The target is a CAP-Gly domain-containing protein from Bilateria, possibly a single domain of it.

Target sequence: MGKYNPEEAARREAEKKREEEEEENAVKKIAVNDRCLVSVPGQPVRKGQVMYVGKTEFKPGWWVGIKYDEPMGKNDGTVAGKQYFSCAPKYGGFVKPIHVEVGDFPEDDDLGLDDEL

Starting nanobody, numbered sequentially along the chain: QVQLQESGGGLVQAGGSLRLSCAASGRTSSIAIVGWFRQAPGKEREFVATIFLKSGSSYYTDSVKGRFTISRDNAKNTVYLQMNSLKPDDTAVYYCAALDYGKVRGRSLEESDYWGQGTQVTVSS

Predicted starting complex, target first:
Amino acid sequence: MGKYNPEEAARREAEKKREEEEEENAVKKIAVNDRCLVSVPGQPVRKGQVMYVGKTEFKPGWWVGIKYDEPMGKNDGTVAGKQYFSCAPKYGGFVKPIHVEVGDFPEDDDLGLDDEL
Amino acid sequence: QVQLQESGGGLVQAGGSLRLSCAASGRTSSIAIVGWFRQAPGKEREFVATIFLKSGSSYYTDSVKGRFTISRDNAKNTVYLQMNSLKPDDTAVYYCAALDYGKVRGRSLEESDYWGQGTQVTVSS
């Protein structure tokens, strides 16, 4: 803990405002049923479908609920007793909008990776 | 395939600014995520920032938040890292990386197929 510093307080407030603006801008580009790519640093990149966009009871701010194409999530669409969407266990997850890119990300072919040998 | 070329590094005094560029060429249409990493002498390469090319959504490691800004110009196939309020601890070789999402299964950005050769940033006191 440091002493109050007006310049540092102003930087913290500006940084917080920028983060809030980035979150709001990101969430505007995401809609339920969009195919998406999810990238969290240090974790494998995952594909899925957006199932929920909104506020939640478990944590403040905007959240995106995703049904992953593989069991790479943490839930089934229910968190702390409230259902936000439904999917098979471990296929669901919630991430911040800044980690989501919507686009033409079709589900992988089960037979194939389109690998060439 | 894809070639990445960083530029914009150099020597700068503490408190100064630099803008790094990562120009992509080749078959760039499958690239959705670009990130910056840095490696100081004797240390492991560490994550700095990422950007999704379509949306512009970005994420930063804590030590650079508020000082660095990642951006892109898709018409030029170029990603930028604006570095302000530079500190001696920011001294490193900076690398850009791009992930080809056509075959992304099980890969993180740190495991990308495409990396630039790096650009040196040196911040003097």
């Amino acid at each position: 803990m440091g002493k109050y510093n007006p310049e540092e307080a102003a930087r913290r407030e500006a940084e917080k405002k920028r983060e809030e603006e980035e979150e709001e801008n990101a969430v505007k580009k995401i809609a339920v049923n969009d195919r998406c790519l999810v990238s969290v640093p240090g974790q494998p990149v995952r594909k899925g479908q957006v199932m929920y966009v909104g506020k939640t009871e478990f944590k403040p701010g905007w959240w995106v609920g995703i049904k992953y194409d593989e069991p790479m999530g943490k839930n089934d669409g229910t968190v702390a007793g409230k259902q936000y969407f439904s999917c098979a266990p471990k296929y669901g997850g919630f991430v911040k909008p800044i980690h989501v890119e919507v686009g033409d990300f079709p589900e992988d072919d089960d037979l194939g990776l389109d690998d060439e040998l | 395939q894809v070639q990445l070329q960083e530029s914009g590094g150099g020597l700068v005094q503490a408190g100064g600014s630099l803008r790094l560029s990562c120009a992509a060429s080749g078959r760039t249409s499958s690239i959705a995520i670009v990130g910056w990493f840095r490696q100081a002498p004797g240390k492991e390469r560490e994550f700095v920032a990422t950007i999704f090319l379509k949306s512009g959504s970005s994420y930063y490691t804590d030590s650079v938040k508020g000082r660095f800004t990642i951006s892109r110009d898709n018409a030029k196939n170029t990603v930028y890292l604006q570095m302000n309020s530079l500190k001696p601890d920011d001294t490193a070789v900076y690398y850009c990386a791009a992930l080809d999402y056509g075959k992304v299964r099980g890969r993180s950005l740190e495991e990308s197929d495409y990396w630039g050769q790096g650009t040196q940033v040196t911040v003097s006191s």

All structures and outcomes here are computed predictions, and none has been tested by experiment.

## Trial 1

Q: Binder Ser55 in CDR2 hydrogen-bonds to target Lys29 and Glu101, Tyr59 lies against target Pro41, Ile98 and His99, and Tyr101 in CDR3 meets target Phe105. What does S55D+Y59N+Y101N do?

A: It is predicted to be very harmful, leaving no reliable binding position. Two aromatic rings are lost and an acid arrives beside target Glu101, and any of these could be responsible.

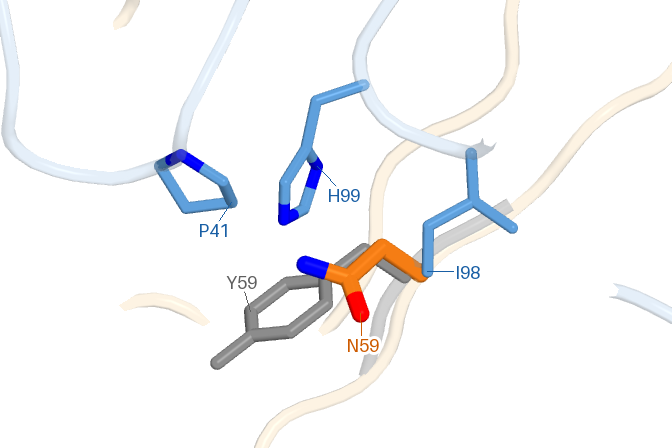
Y59N near target Pro41, Ile98 and His99, with the old side chain gray, the new one orange and target residues blue. Throughout, dashed lines are the polar contacts of just the one model drawn; some don't hold up in repeat predictions, and the text doesn't count them.

## Trial 2

Q: Binder Arg107 in CDR3 forms a backbone-to-backbone hydrogen bond with target Val45. How does R107S fare?

A: It ranks far below the starting design, and its placement becomes uncertain. Serine offers the same backbone groups, so the contacts do not explain this. Arginine may support the loop or complement the target's overall negative charge.

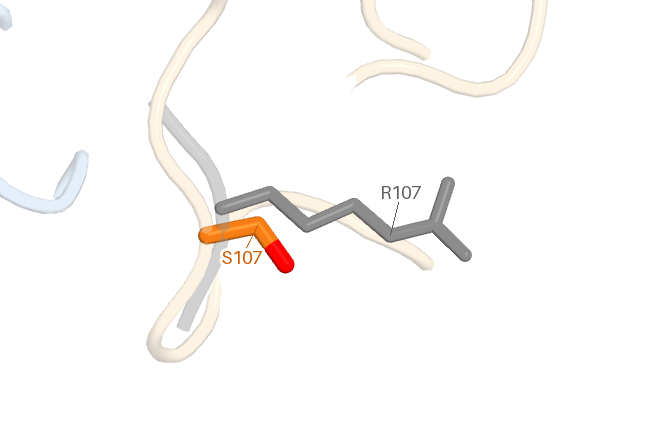
R107S, with no target residue near enough to draw.

## Trial 3

Q: Binder Lys54 rests on target Glu101 and bonds to it through the backbone, Tyr59 covers target Pro41, Ile98 and His99, and Arg105 forms a salt bridge with target Glu70. What follows from K54P+Y59D+R105Y?

A: Computed binding goes down sharply, with no dependable pose. Proline may distort CDR2, and the set adds net negative charge against an acidic target, but the effects cannot be separated.

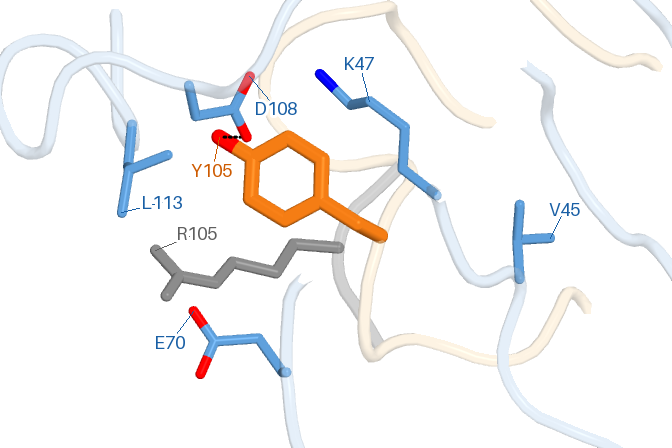
R105Y with target Val45, Lys47, Glu70, Asp108 and Leu113.

## Trial 4

Q: What does K54G do, given binder Lys54's packing and backbone hydrogen bond with target Glu101?

A: It comes out ahead in the prediction and becomes the working design. Gly54 keeps the backbone bond, and binder Tyr101 gains one to target Lys47. The lysine side chain seems dispensable, and glycine's flexibility may ease the CDR2 turn.

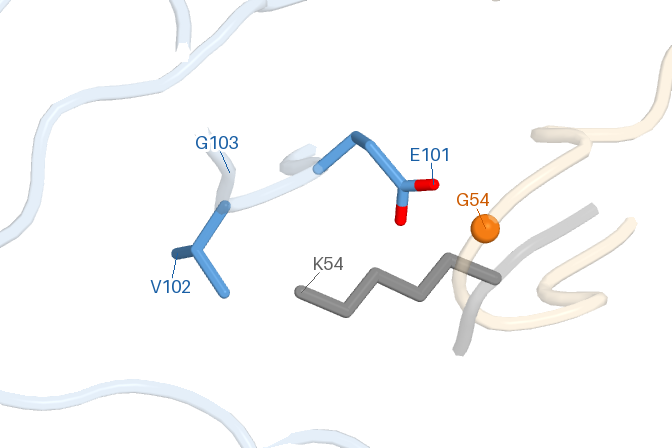
K54G beside target Glu101, Val102 and Gly103.

## Trial 5

Q: Binder Tyr101 now touches target Leu37 and Phe105 and has a backbone bond to Lys47, while binder Arg107 pairs with the backbone of target Val45. How does Y101R+R107Y compare?

A: It ranks lower than the working design. Tyr107 keeps the backbone pairing, but Arg101 holds only Phe105. A charged side chain may suit this hydrophobic patch poorly, though losing Arg107 could also account for the drop.

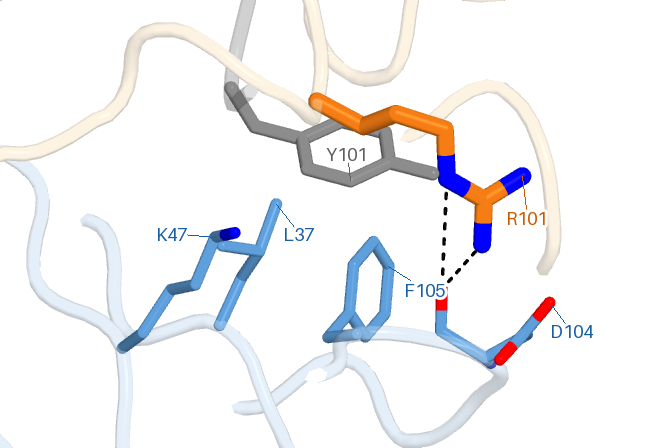
Y101R among target Leu37, Lys47, Asp104 and Phe105.

## Trial 6

Q: Binder Ile33 in CDR1 contacts target Leu37 and Val45, Phe52 in CDR2 sits on target Ser39, His99, Val100 and Glu101, and Ser55 bonds to target Lys29 and Glu101. What is the effect of I33V+F52Y+S55T?

A: Predicted affinity decreases steeply, and no convincing complex emerges. Each mutation is chemically modest, but an extra hydroxyl or methyl could crowd a close-fitting CDR2. None can be singled out.

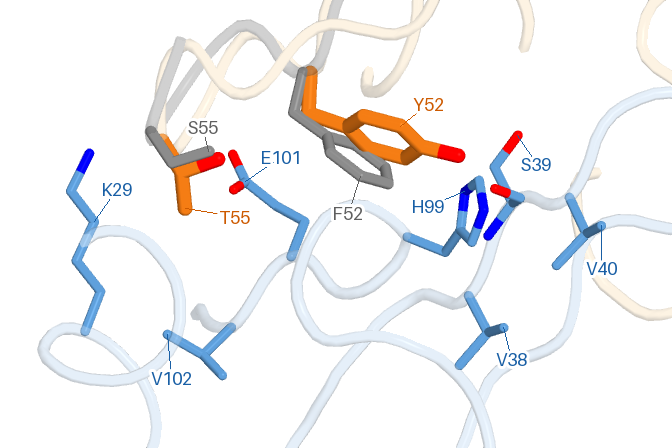
F52Y+S55T laid onto the working design's pose, near target Lys29, Ser39, His99 and Glu101.

## Trial 7

Q: Binder Phe52 covers target Ser39 and His99 through Glu101. In CDR3, Ser108 grazes target Gln43, Pro44 and Val45, and Leu109 grazes Val45. What happens with F52L+S108T+L109P?

A: The variant falls far behind in the prediction and cannot be placed with confidence. Leucine may not replace the flat ring, or proline may bend CDR3 near its backbone pairing.

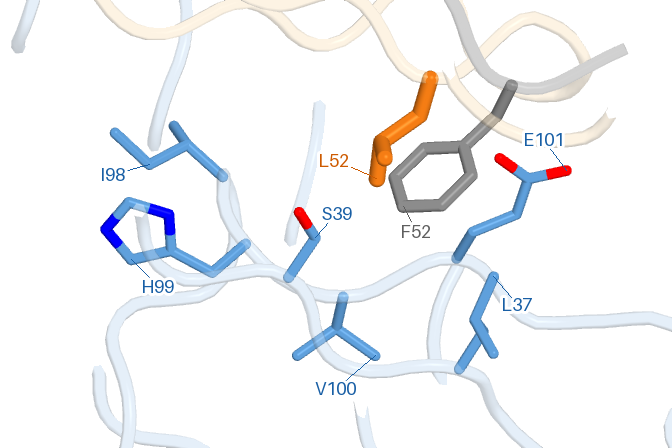
F52L facing target Leu37, Ser39 and Ile98 through Glu101.

## Trial 8

Q: Binder Phe52 rests on target Ser39, His99, Val100 and Glu101, while Lys103 in CDR3 has no lasting target contact. How does F52Y+K103N do?

A: It ranks much lower. Yet Tyr52 keeps the packing and adds hydrogen bonds to the backbone of target Ser39 and His99, and Asn103 brushes target Asp108. The contacts do not account for the loss; burying a hydroxyl or removing a positive charge may cost more than the bonds return.

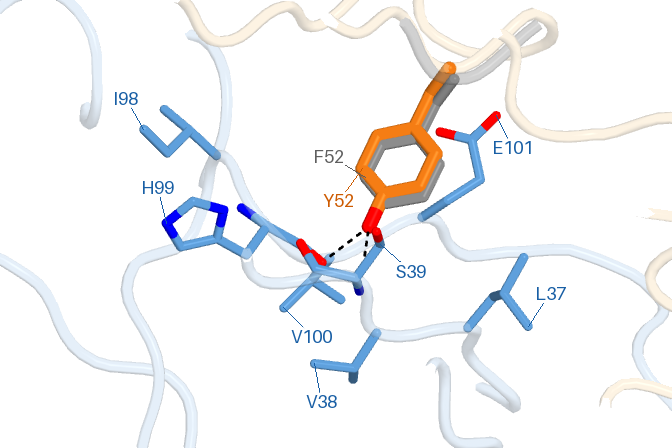
F52Y with target Leu37 through Ser39 and Ile98 through Glu101.

## Trial 9

Q: Binder Tyr101 engages target Leu37, Lys47 and Phe105, and Ser108 lightly touches target Gln43 through Val45. Where does Y101L+S108G land?

A: It is predicted to be harmless but no improvement, so it is not kept. Leu101 retains Phe105 and the backbone bond to Lys47, while Gly108 stays peripheral. Elsewhere, CDR2 gains contacts, but binder Ile33 loses target Val45 and binder Phe47 loses target Pro41. A nonaromatic hydrophobic residue seems adequate at 101.

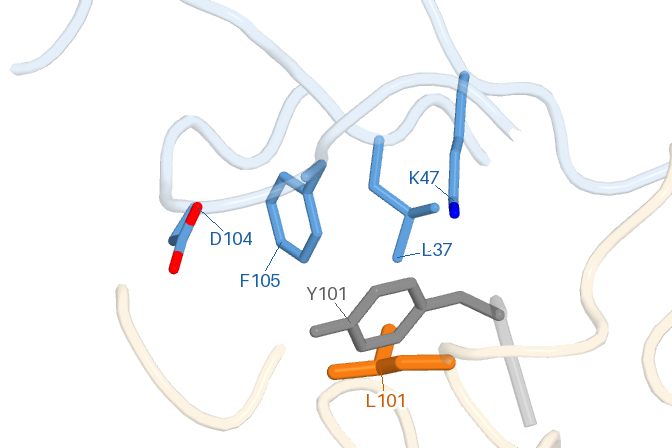
Y101L beside target Leu37, Lys47, Asp104 and Phe105.

## Trial 10

Q: Binder Phe52 spreads across target Ser39, His99, Val100 and Glu101. What does F52G do?

A: Computed binding goes down a long way. Gly52 only skims Glu101, and binder Val104 replaces Ile33 against target Val45. Because this mutation stands alone, it is good evidence that the ring anchors the modelled interface.

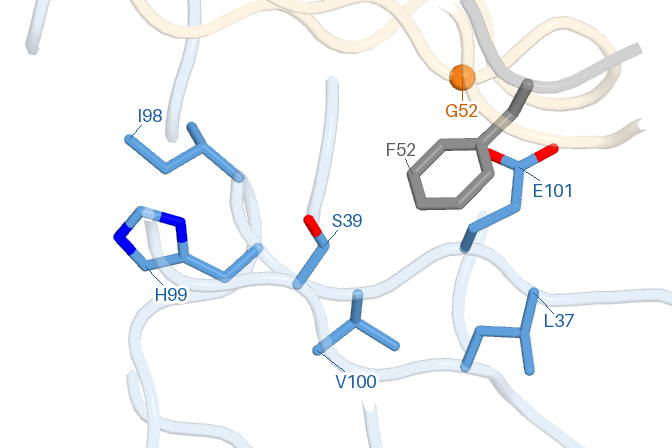
F52G opposite target Leu37, Ser39 and Ile98 through Glu101.

## Trial 11

Q: Binder Arg105 makes a salt bridge with target Glu70, and Arg107 pairs with the backbone of target Val45. What comes of R105S+R107G?

A: The pair is predicted to be strongly harmful, and the binder finds no well-defined position. Replacing Arg107 alone did this in trial 2, so Ser105 need not be the cause.

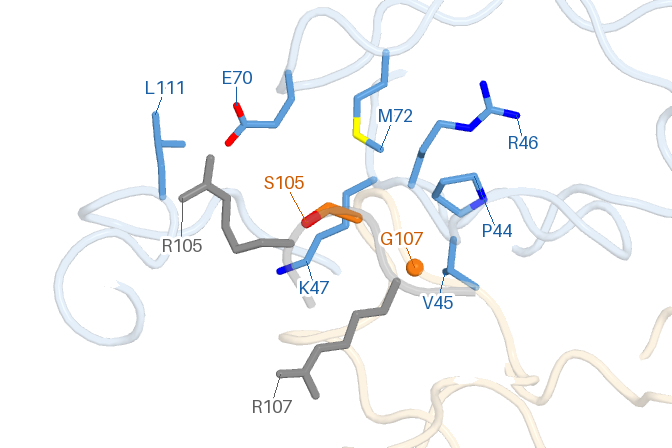
R105S+R107G laid onto the working design's pose, near target Pro44 through Lys47, Glu70 and Met72.

## Trial 12

Q: Binder Arg107 meets target Val45 backbone to backbone. How does R107M, with its long uncharged side chain, compare?

A: Predicted affinity decreases greatly. Met107 keeps the hydrogen bond, but the binder shifts on the target. Length is apparently insufficient, which suggests a role for arginine's charged tip that the direct contacts do not reveal.

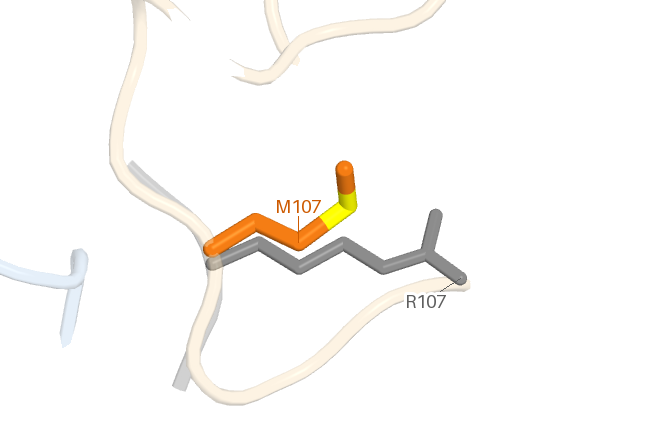
R107M, with no target residue within drawing range.

## Trial 13

Q: Binder Gly54 has a backbone hydrogen bond to target Glu101. What does G54E do?

A: It comes out behind in the prediction, although Glu54 retains the bond. Both lysine and glutamate trail glycine here, so the turn may prefer no side chain. Repulsion from target Glu101 could add to the cost.

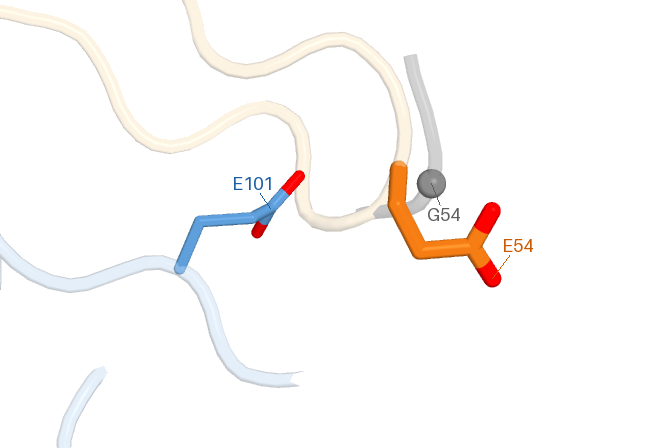
G54E next to target Glu101.

## Trial 14

Q: Binder Ser55 makes backbone hydrogen bonds to target Lys29 and Glu101, plus a side-chain bond to Glu101. How does S55N fare?

A: It ranks lower. Asn55 bonds to the backbone of target Val100 and keeps its own backbone bond to Glu101, and binder Phe52 reaches target Leu37. However, the Lys29 bond and the side-chain bond to Glu101 disappear. Serine's short hydroxyl probably fits this network better.

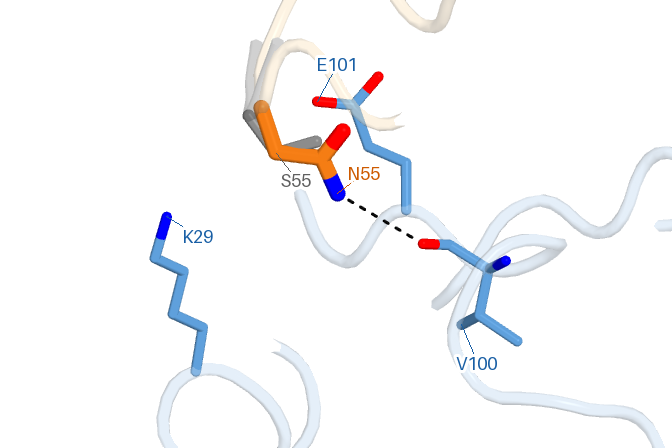
S55N with target Lys29, Val100 and Glu101.

## Trial 15

Q: Binder Tyr59 lies on target Pro41, Ile98 and His99, and Val104 in CDR3 just reaches target Asp108. What is the result of Y59D+V104K?

A: Computed binding goes up, and both mutations join the working design. Asp59 still contacts Ile98 and His99 and now hydrogen-bonds to His99, while Lys104 settles against Asp108. Binder Ser57, Ser58 and Lys65 pick up target Ile98, Glu22 and Glu15, respectively. Both new side chains plausibly complement their partners, so the credit cannot be divided. Asp59's presence in trial 3 evidently did not rule it out.

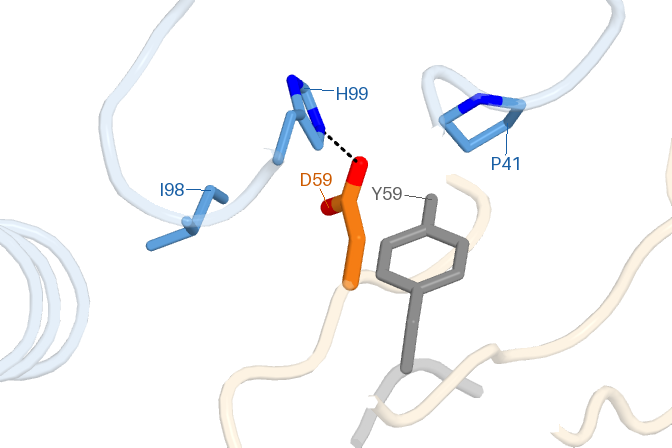
Y59D near target Pro41, Ile98 and His99.

## Trial 16

Q: In CDR3, binder Gly102 grazes target Lys47 and Asp108, Arg105 now lacks a steady partner, and Ser108 skims target Gly42 through Val45. What does G102L+R105S+S108T do?

A: It is predicted to be helpful, and all three mutations enter the working design. Ser105 hydrogen-bonds to target Glu70, Thr108 presses against Gln43 and Pro44, and Leu102 only brushes Lys47. Binder Ile33 loses its packing and Ser58 its bond to target Glu22. The new hydrogen bond and threonine's extra methyl may outweigh those losses, though neither is tested alone.

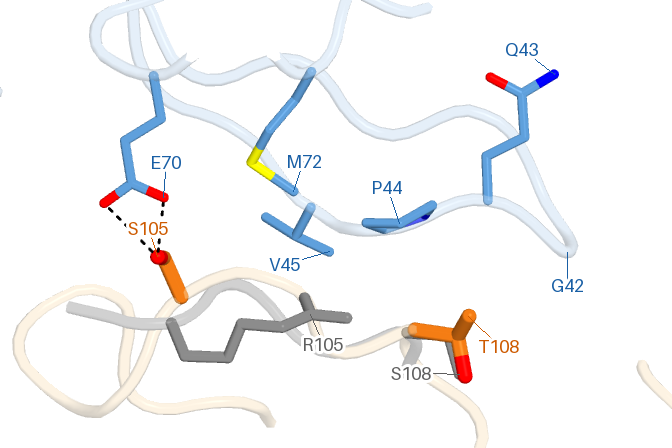
S108T+R105S along target Gly42 through Val45, Glu70 and Met72.

## Trial 17

Q: Binder Asp59 contacts target Pro41, Ile98 and His99 and hydrogen-bonds to His99, while Lys103 has no persistent contact. How does D59Y+K103V compare?

A: It ranks far lower and is dropped. Tyr59 keeps Pro41 and His99 but loses Ile98 and the hydrogen bond, and Val103 grazes target Lys47 and Asp108. Binder Ser57 also loses Ile98, Ser105 trades target Glu70 for Asp108, and Ile33 regains target Val45. The missing His99 bond may matter, but so may Lys103, whose replacement also accompanied a large drop in trial 8.

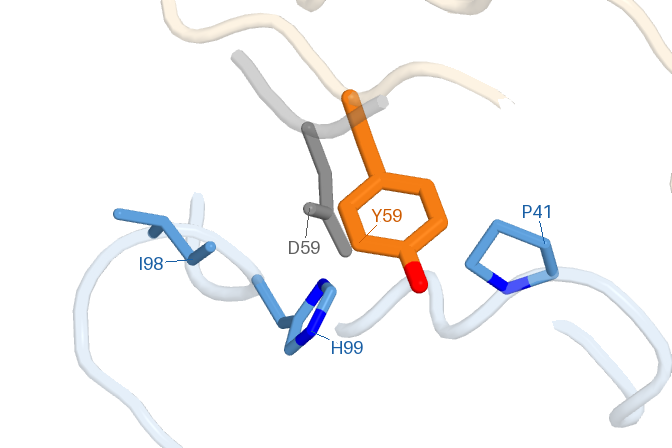
D59Y beside target Pro41, Ile98 and His99.

## What this target wants

The best design, from trial 16, carries K54G+Y59D+G102L+V104K+R105S+S108T. It ranks far above the start, with a confidently predicted interface.

Final sequence: QVQLQESGGGLVQAGGSLRLSCAASGRTSSIAIVGWFRQAPGKEREFVATIFLGSGSSDYTDSVKGRFTISRDNAKNTVYLQMNSLKPDDTAVYYCAALDYLKKSGRTLEESDYWGQGTQVTVSS

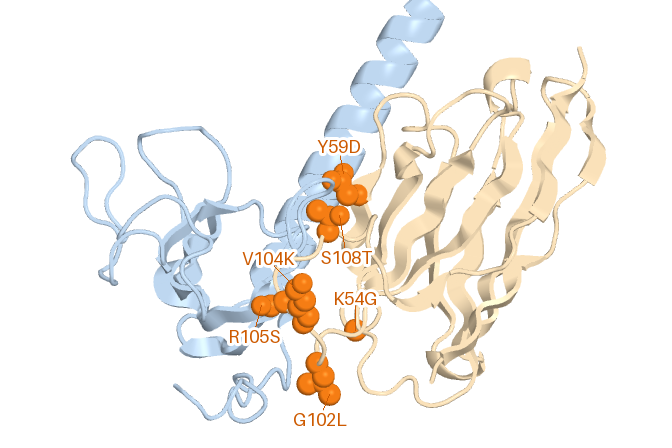
The final complex, with the target pale blue, the binder pale orange and the mutated side chains as orange spheres.

In the binder's CDR2, the predictions favor phenylalanine at 52 over target Ser39 and His99 through Glu101, glycine at 54, and serine's small hydroxyl at 55 for Glu101. Aspartate at 59 appears to suit target His99, though it was never changed alone.

In CDR3, they favor arginine at 107, whose backbone pairs with target Val45, and a hydrophobic residue at 101 against target Phe105. Lysine at 104, serine at 105 facing target Glu70, and threonine at 108 on target Gln43 and Pro44 have support only in combination. Binder Ala32, Phe47, Ser57, Lys65 and Leu99, never varied, add contacts to target Phe105, Pro41, Ile98, Glu19 and Val45, respectively.

The predictions argue against replacing binder Phe52 or Arg107, enlarging 54 or 55, and, less certainly, removing Lys103. Preserved contacts are no guarantee, since several variants keep their hydrogen bonds and still rank lower.